# Design review: a minibinder for a Nudix hydrolase domain-containing protein

The target was a Nudix hydrolase domain-containing protein from Candidatus Magasanikbacteria.

Target sequence: MPLPPNAKKVFTGEIFDVYQWEQELYDGSTATFEMLKRPGTVDVIAEKNGEFVILHQDQPTKENFYSLPGGRQDPGETAEQAAKRELMEETGLISDNWELYKEWQPYNKVDWTISYFIAKNCAQTDAANHDAGEKIRVEWHDFDGFIERVLGERYCGHEFVEDVLRMKLEPKKLEAFKNKLLTT

Starting binder sequence: SSTKEEVRMIFEIIAQELTAAELRIELVKALTKVENPEITRIVLNEIGVLKETGDVELVKKKLIDSGLENL

Predicted starting complex, target first:
């Protein structure tokens, strides 16, 4: 959840900052409350010719997993700027057609936003530029294969997995999502 | 404050979030293997309650009452 406006930073970490504020309680007393803050993260549903990207990755701390293109926002970036940068870096793809799909804040005690974007009609430009500890392979799937991969073994991105599961309970919602991704 | 106090603050916040997050992640993973849409609906409703309240014990109790404690 977002930080209250009166919160003050009391610790600066590599990823997490700690904030504290004085909170008035219902009995009129006060208590020190605290929250973590971290940089936002982004993910991209990238489409080209009716197909969608899934990354197959190995990283030093985590091997053999699947995900969407994405990563952490850099200081001073908007979420959309980070999404465009991460898509280019991990896949070499660009697009002129971007839409914010959904945002989540997964933890009550952490100010952290996860932003999902749709990038339509992607074009391949140049070789991807991966970070030194990463091995990334790009897979292309049609819509049904994409959904199967998201719900499949070793997929990382449980906010989107939950979202897909909710849509699958209602065939009209899943079909509307497919049409949203495939309509120009 | 000291480095020891700073580390304590981080651990306390993380501990409060870990139990609810771990349960939610485990439930989502389990649902990818569930074929019965009625079970999926029940568990997704409880994930919603968990996200709104953070009340792990309430959610566990409701799952047990529905016969889903082994999910």
């Amino acid at each position: 959840m977002p930080l209250p406006p009166n919160a003050k930073k009391v610790f600066t970490g590599e990823i997490f900052d700690v904030y504290q504020w004085e909170q008035e309680l219902y009995d009129g007393s006060t208590a020190t409350f605290e929250m973590l803050k971290r940089p936002g993260t982004v993910d991209v549903i990238a489409e080209k010719n009716g197909e969608f990207v899934i990354l197959h990755q190995d990283q030093p701390t985590k091997e053999n997993f699947y995900s969407l293109p994405g990563g952490r926002q850099d200081p001073g970036e908007t979420a959309e700027q980070a999404a465009k940068r991460e898509l280019m870096e991990e896949t070499g793809l660009i697009s002129d057609n971007w839409e914010l799909y959904k945002e989540w804040q997964p933890y009550n005690k952490v100010d952290w936003t996860i932003s999902y974007f749709i990038a339509k009609n992607c074009a391949q430009t140049d070789a991807a530029n991966h970070d030194a500890g990463e091995k990334i392979r790009v897979e292309w799937h049609d819509f049904d294969g994409f959904i199967e991969r998201v719900l499949g073994e070793r997929y990382c991105g449980h906010e989107f997995v939950e979202d897909v599961l909710r849509m699958k309970l209602e065939p009209k919602k899943l079909e509307a999502f497919k049409n949203k991704l495939l309509t120009t | 404050s000291s480095t020891k106090e700073e580390v304590r603050m981080i651990f306390e916040i993380i501990a409060q979030e870990l139990t609810a997050a771990e349960l939610r992640i485990e439930l989502v993973k389990a649902l990818t293997k569930v074929e019965n849409p009625e079970i999926t609906r029940i568990v997704l409703n409880e994930i919603g309650v968990l996200k709104e309240t953070g009340d792990v014990e309430l959610v566990k109790k409701k799952l047990i009452d529905s016969g889903l404690e082994n999910l």

All structures and binding effects described here came from computation, and none was measured.

## Arg24Tyr + Pro37Glu

Arg24, in the binder's second helix, formed a salt bridge with target Glu159, while Pro37, in its third helix, only grazed target Leu169. Introducing Arg24Tyr + Pro37Glu gave tighter predicted binding, and this candidate became the best design so far.

Tyr24 lay against target His158 and Glu162, hydrogen bonding to the former's backbone and to the latter. Glu37 packed against Leu169. These gains apparently outweighed the loss of salt bridges from both Arg24 and binder Lys51 to Glu159, although neither substitution could be credited alone.

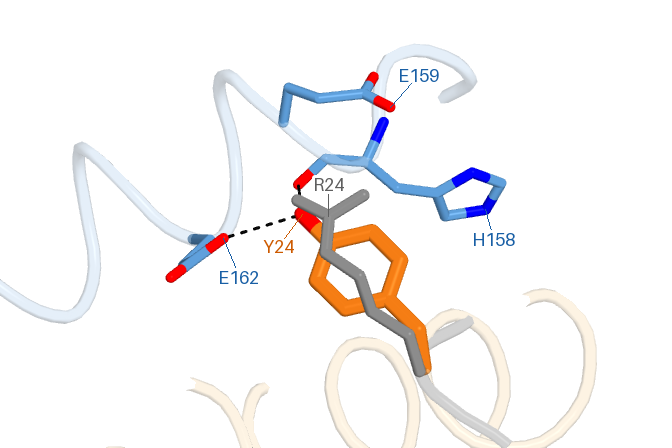
Arg24Tyr beside target His158, Glu159 and Glu162, with the old side chain in gray, the new one in orange and target residues in blue. Here and below, any dashes link polar atoms that lie close in one sampled model; some don't hold up in repeat predictions, and the text doesn't count them.

## Gly48Ser

Gly48, in the binder's third helix, made marginal contact with target Arg166. When Gly48Ser was evaluated, the candidate was predicted to bind about as tightly as the best design so far, and it was not kept. Ser48 gained a hydrogen bond to Arg166, which may have done little more than replace bonds to water.

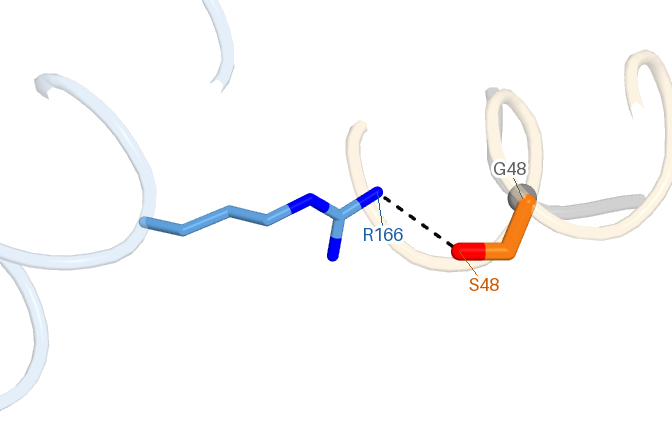
Gly48Ser beside target Arg166.

## Tyr24Gln

Binder Tyr24 packed against and hydrogen bonded to target His158 and Glu162. The Tyr24Gln candidate, set against the best design so far, was a stronger predicted binder and took its place.

Gln24 stayed against His158 and hydrogen bonded to both Glu159 and Glu162, plausibly because its flexible amide could serve both carboxylates. The binder also shifted: its Val28 reached Glu162 and its Lys51 regained the Glu159 salt bridge, while its Ile14 and Glu17 lost contacts with target Leu36, Asn108 and Lys109.

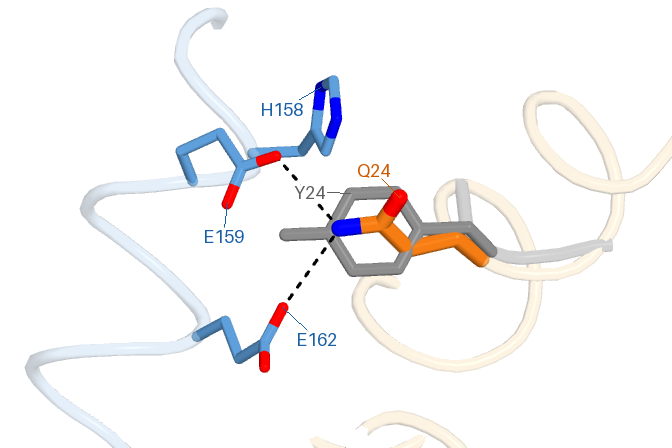
Tyr24Gln beside target His158, Glu159 and Glu162.

## Leu44Ile + Gly48Ala

Binder Leu44 rested on target Leu165, Arg166 and Leu169, with a backbone hydrogen bond to Arg166, which Gly48 brushed. The binding outlook for Leu44Ile + Gly48Ala was strongly negative, and the pair was dropped.

Ile44 traded Leu169 for Glu162, Ala48 added no real contact, and binder Val28 left Glu162. Since serine had been tolerated at 48, isoleucine's branching near the backbone was the likelier problem, but it was not tested alone.

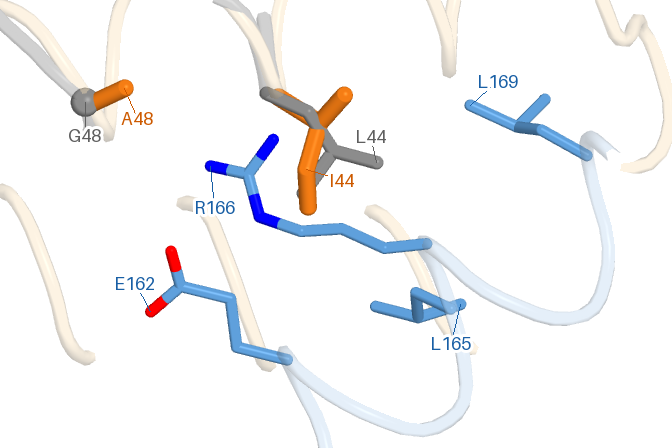
Leu44Ile + Gly48Ala beside target Glu162, Leu165, Arg166 and Leu169.

## Gln24Tyr + Thr32Trp

Binder Gln24 touched target His158 and bonded to Glu159 and Glu162, while Thr32, further along the second helix, sat against target Leu151. With Gln24Tyr + Thr32Trp introduced, predicted binding was far looser, and the candidate was discarded.

No reliable bound structure emerged. Only Trp32 distinguished this sequence from the first candidate, which did dock, suggesting that the large indole did not fit beside Leu151.

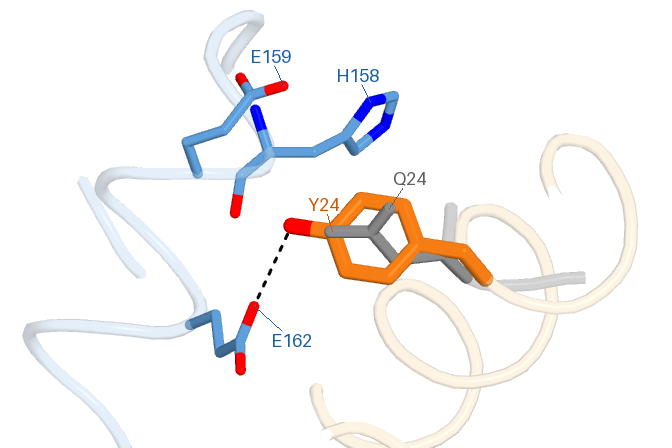
Gln24Tyr beside target His158, Glu159 and Glu162.

## Ile47Glu

Ile47, in the binder's third helix, lay just within reach of target Glu162 and Arg166. Evaluation of Ile47Glu predicted a much looser binder than the best design so far, which stood.

The complex could not be modelled with confidence. Repulsion from Glu162 may have outweighed any attraction to Arg166, or the isoleucine may have been needed to hold the binder's own helices together.

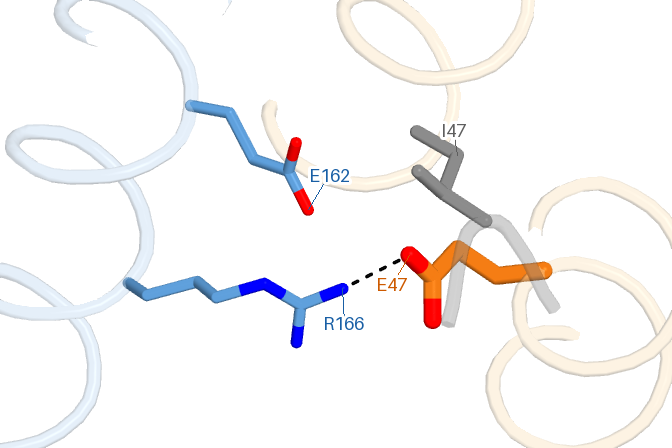
Ile47Glu beside target Glu162 and Arg166.

## Glu37Lys

Binder Glu37 packed against target Leu169. Compared with the best design so far, the Glu37Lys candidate was a roughly equivalent binder in the prediction, so glutamate stayed. Lys37 only skimmed target Lys168 and Leu169. Tolerance of a charge reversal suggested that charge mattered little at this position.

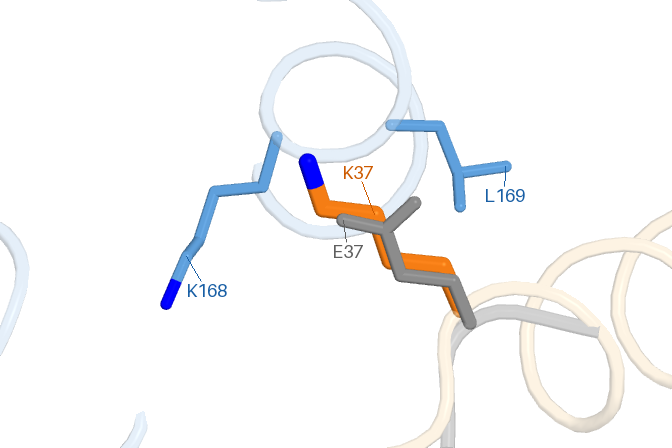
Glu37Lys beside target Lys168 and Leu169.

## Gln24His

Binder Gln24 lay against target His158 and bridged Glu159 and Glu162. For Gln24His, the predicted effect on binding was heavily unfavorable, and glutamine was retained.

His24 kept the His158 contact and the Glu162 bond, but missed Glu159, and binder Val28 lost Glu162. New packing of first-helix Ile10 and Ile13 against target Phe11, Val18 and Leu36 did not compensate. As with tyrosine, a rigid ring seemed unable to reach both glutamates, though that hardly explained the size of the drop.

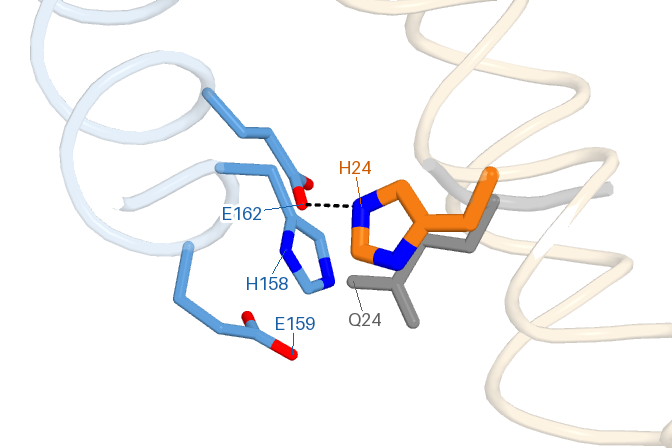
Gln24His beside target His158, Glu159 and Glu162.

## Val28Phe + Arg41Val

Val28, in the binder's second helix, nestled against target Val161 and Glu162, and Arg41, in the third, lay on target Leu169. Introducing Val28Phe + Arg41Val loosened predicted binding drastically, and neither substitution was carried forward.

The model found no convincing placement. Phenylalanine may have overfilled the space at Val161, and valine may have been too short or poorly suited to the helix, but their effects could not be separated.

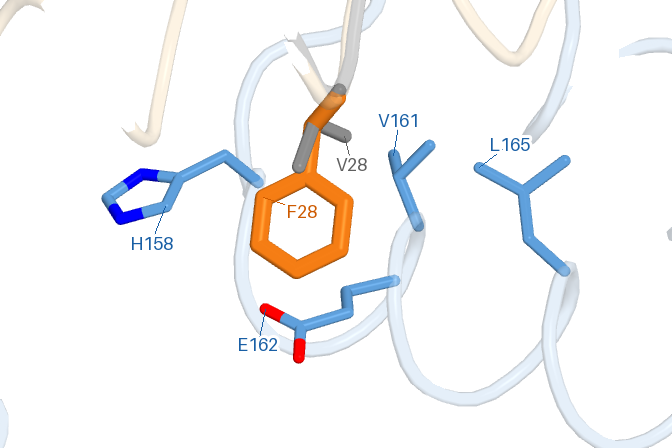
Val28Phe, laid onto the earlier design's pose, beside target His158, Val161, Glu162 and Leu165.

## Glu37Ala + Arg41Gln

Binder Glu37 and Arg41, one helical turn apart, both packed against target Leu169. On evaluation, Glu37Ala + Arg41Gln was predicted to bind more loosely than the best design so far and was set aside.

Gln41 still met Leu169, whereas Ala37 scarcely reached it. Shorter side chains may have covered the leucine less well, although the loss could not be assigned to either substitution.

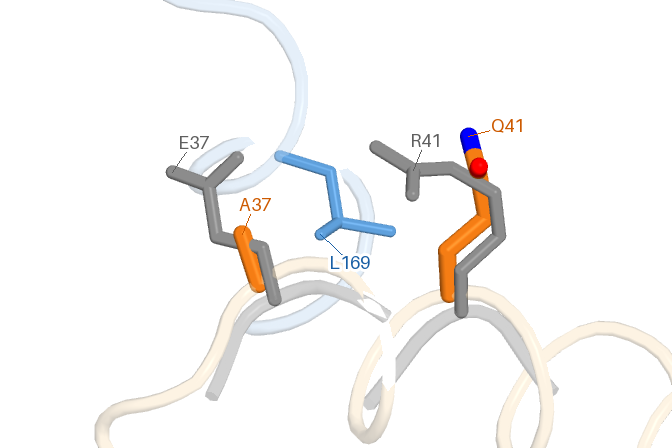
Glu37Ala + Arg41Gln beside target Leu169.

## Thr40Val

Thr40, in the binder's third helix, also contacted target Leu169. The Thr40Val candidate roughly matched the best design so far in predicted strength and was not adopted. Val40 preserved the contact. The two side chains have nearly the same shape, so fit probably counted for more than the hydroxyl.

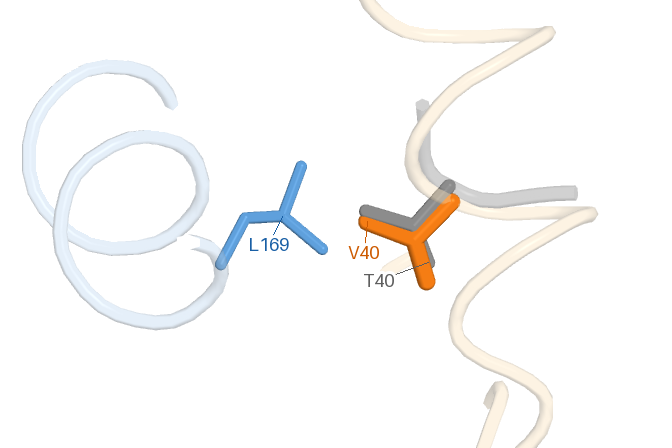
Thr40Val beside target Leu169.

## Gln24Glu + Lys51Val

Target Glu159 and Glu162 accepted hydrogen bonds from binder Gln24, which also touched His158, and formed salt bridges with Lys51 in the binder's third helix. The computed outlook for Gln24Glu + Lys51Val was sharply negative, and the candidate was rejected.

No dependable complex was obtained. Together, the substitutions removed hydrogen bond donors and a positive charge while placing an acid beside two others, so an electrostatic mismatch was the likely cause.

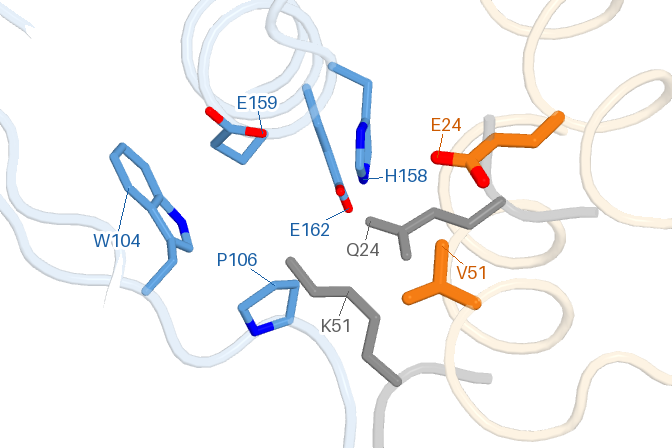
Gln24Glu + Lys51Val beside target Trp104, Pro106, His158, Glu159 and Glu162.

## Lys51Glu

Binder Lys51 paired with target Glu159 and Glu162. Introducing Lys51Glu made predicted binding much looser, so lysine remained. The candidate had no well-defined bound position, presumably because attraction to both glutamates had turned into repulsion.

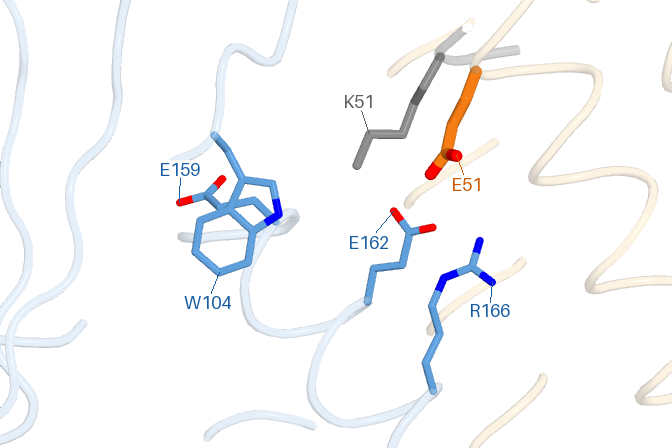
Lys51Glu beside target Trp104, Glu159, Glu162 and Arg166.

## Val28Asp

Binder Val28 packed against target Val161 and Glu162. When Val28Asp was assessed, it was predicted to bind far less tightly than the best design so far and was dropped.

Its docking was too uncertain to show contacts. Aspartate probably paid both for shedding water against nonpolar Val161 and for approaching acidic Glu162.

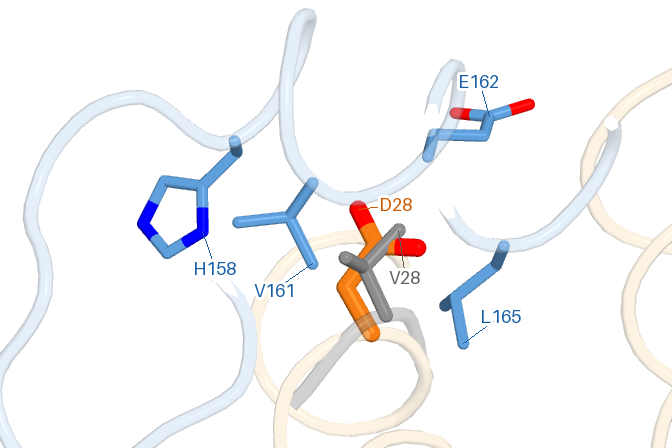
Val28Asp beside target His158, Val161, Glu162 and Leu165.

## Arg41Leu

Binder Arg41 rested against target Leu169. Set against the best design so far, the Arg41Leu candidate was a much weaker predicted binder and was not kept.

Leu41 still packed on Leu169, so the local contact did not explain the result. The losses appeared further away, where binder Gln24 and Lys51 let go of target Glu159, and Val28 left Glu162. Arginine may have helped to orient the binder, consistent with the poorer showing of every candidate lacking it.

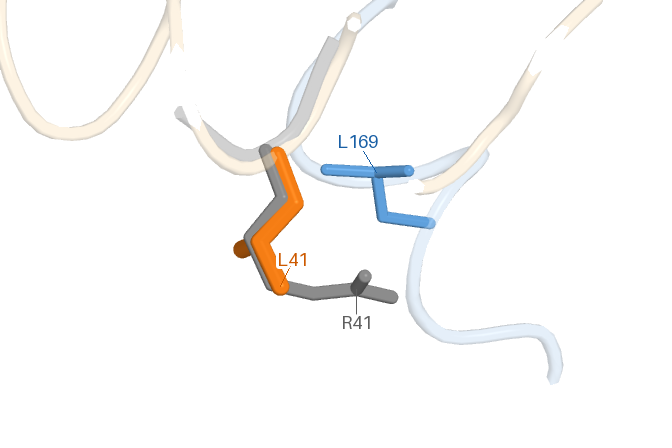
Arg41Leu beside target Leu169.

## Gly48Pro

Binder Gly48 was in faint contact with target Arg166. The predicted outlook for Gly48Pro was very unfavorable, and glycine stayed.

Pro48 likewise only grazed Arg166, but the binder moved. Its Gln24 lost target Glu159, Val28 lost Glu162 and Leu44 lost Leu169, while its Met9 and Ile10 gained contacts with target Glu34, Phe11 and Val18. Unlike serine, proline lacks a backbone NH and probably distorted the third helix.

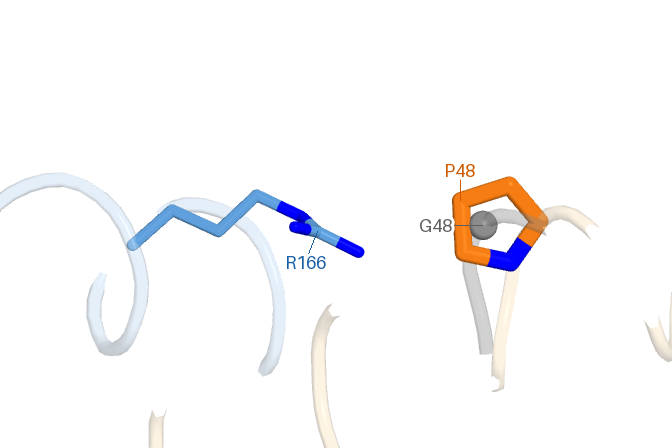
Gly48Pro beside target Arg166.

## Lys33Arg

Lys33, in the binder's second helix, formed a salt bridge with Glu153 in a target loop. With Lys33Arg introduced, predicted binding held about steady, and the best design so far was unchanged. Arg33 made only slight contact with Glu153, suggesting that the bridge contributed little or that a nearby positive charge sufficed.

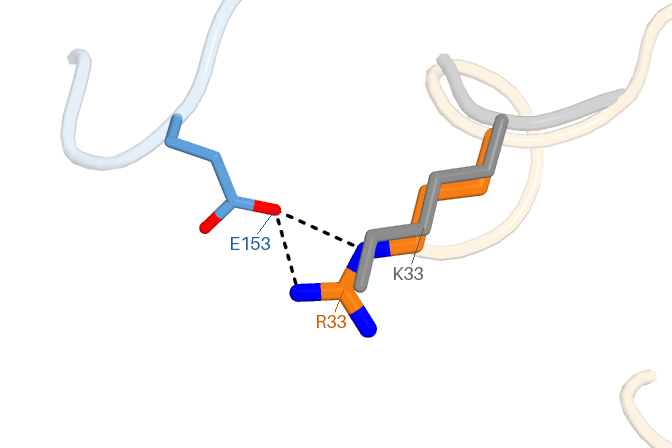
Lys33Arg beside target Glu153.

## The overall best design

The best design was the third candidate, which carried Arg24Gln + Pro37Glu relative to the start. It was predicted to bind far better than the starting binder, with a confidently modelled interface.

Final binder sequence: SSTKEEVRMIFEIIAQELTAAELQIELVKALTKVENEEITRIVLNEIGVLKETGDVELVKKKLIDSGLENL

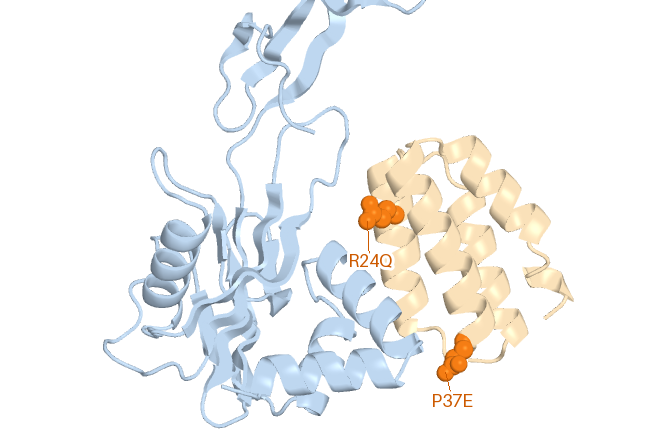
The whole final complex, with the target in pale blue, the binder in pale orange and side chains differing from the start as orange spheres.

## What the predictions favored for this target

The binder's second and third helices carried the interface, mainly against the target's helical stretch from His158 to Leu169. Extra first-helix contacts did not rescue weaker candidates. Opposite target Glu159 and Glu162, the predictions favored a flexible hydrogen bond donor at binder position 24, best supplied by glutamine, and a positive charge at 51.

They also favored compact nonpolar Val28 against target Val161, Leu44 across Leu165, Arg166 and Leu169, and arginine at 41. Binder Ala21, Ile25, Leu31 and Thr32 added packing against target Tyr107, His158, Leu165 and Leu151 respectively, though the first three were never varied. Binder positions 33, 37, 40 and 48 tolerated arginine, lysine, valine and serine respectively, without gain.

The predictions argued against acids near the target's glutamate pair, at binder positions 28, 47 and 51 and probably 24. They also disfavored histidine at 24, leucine at 41, proline at 48 and tryptophan at 32, with less certain warnings against phenylalanine at 28 and isoleucine at 44.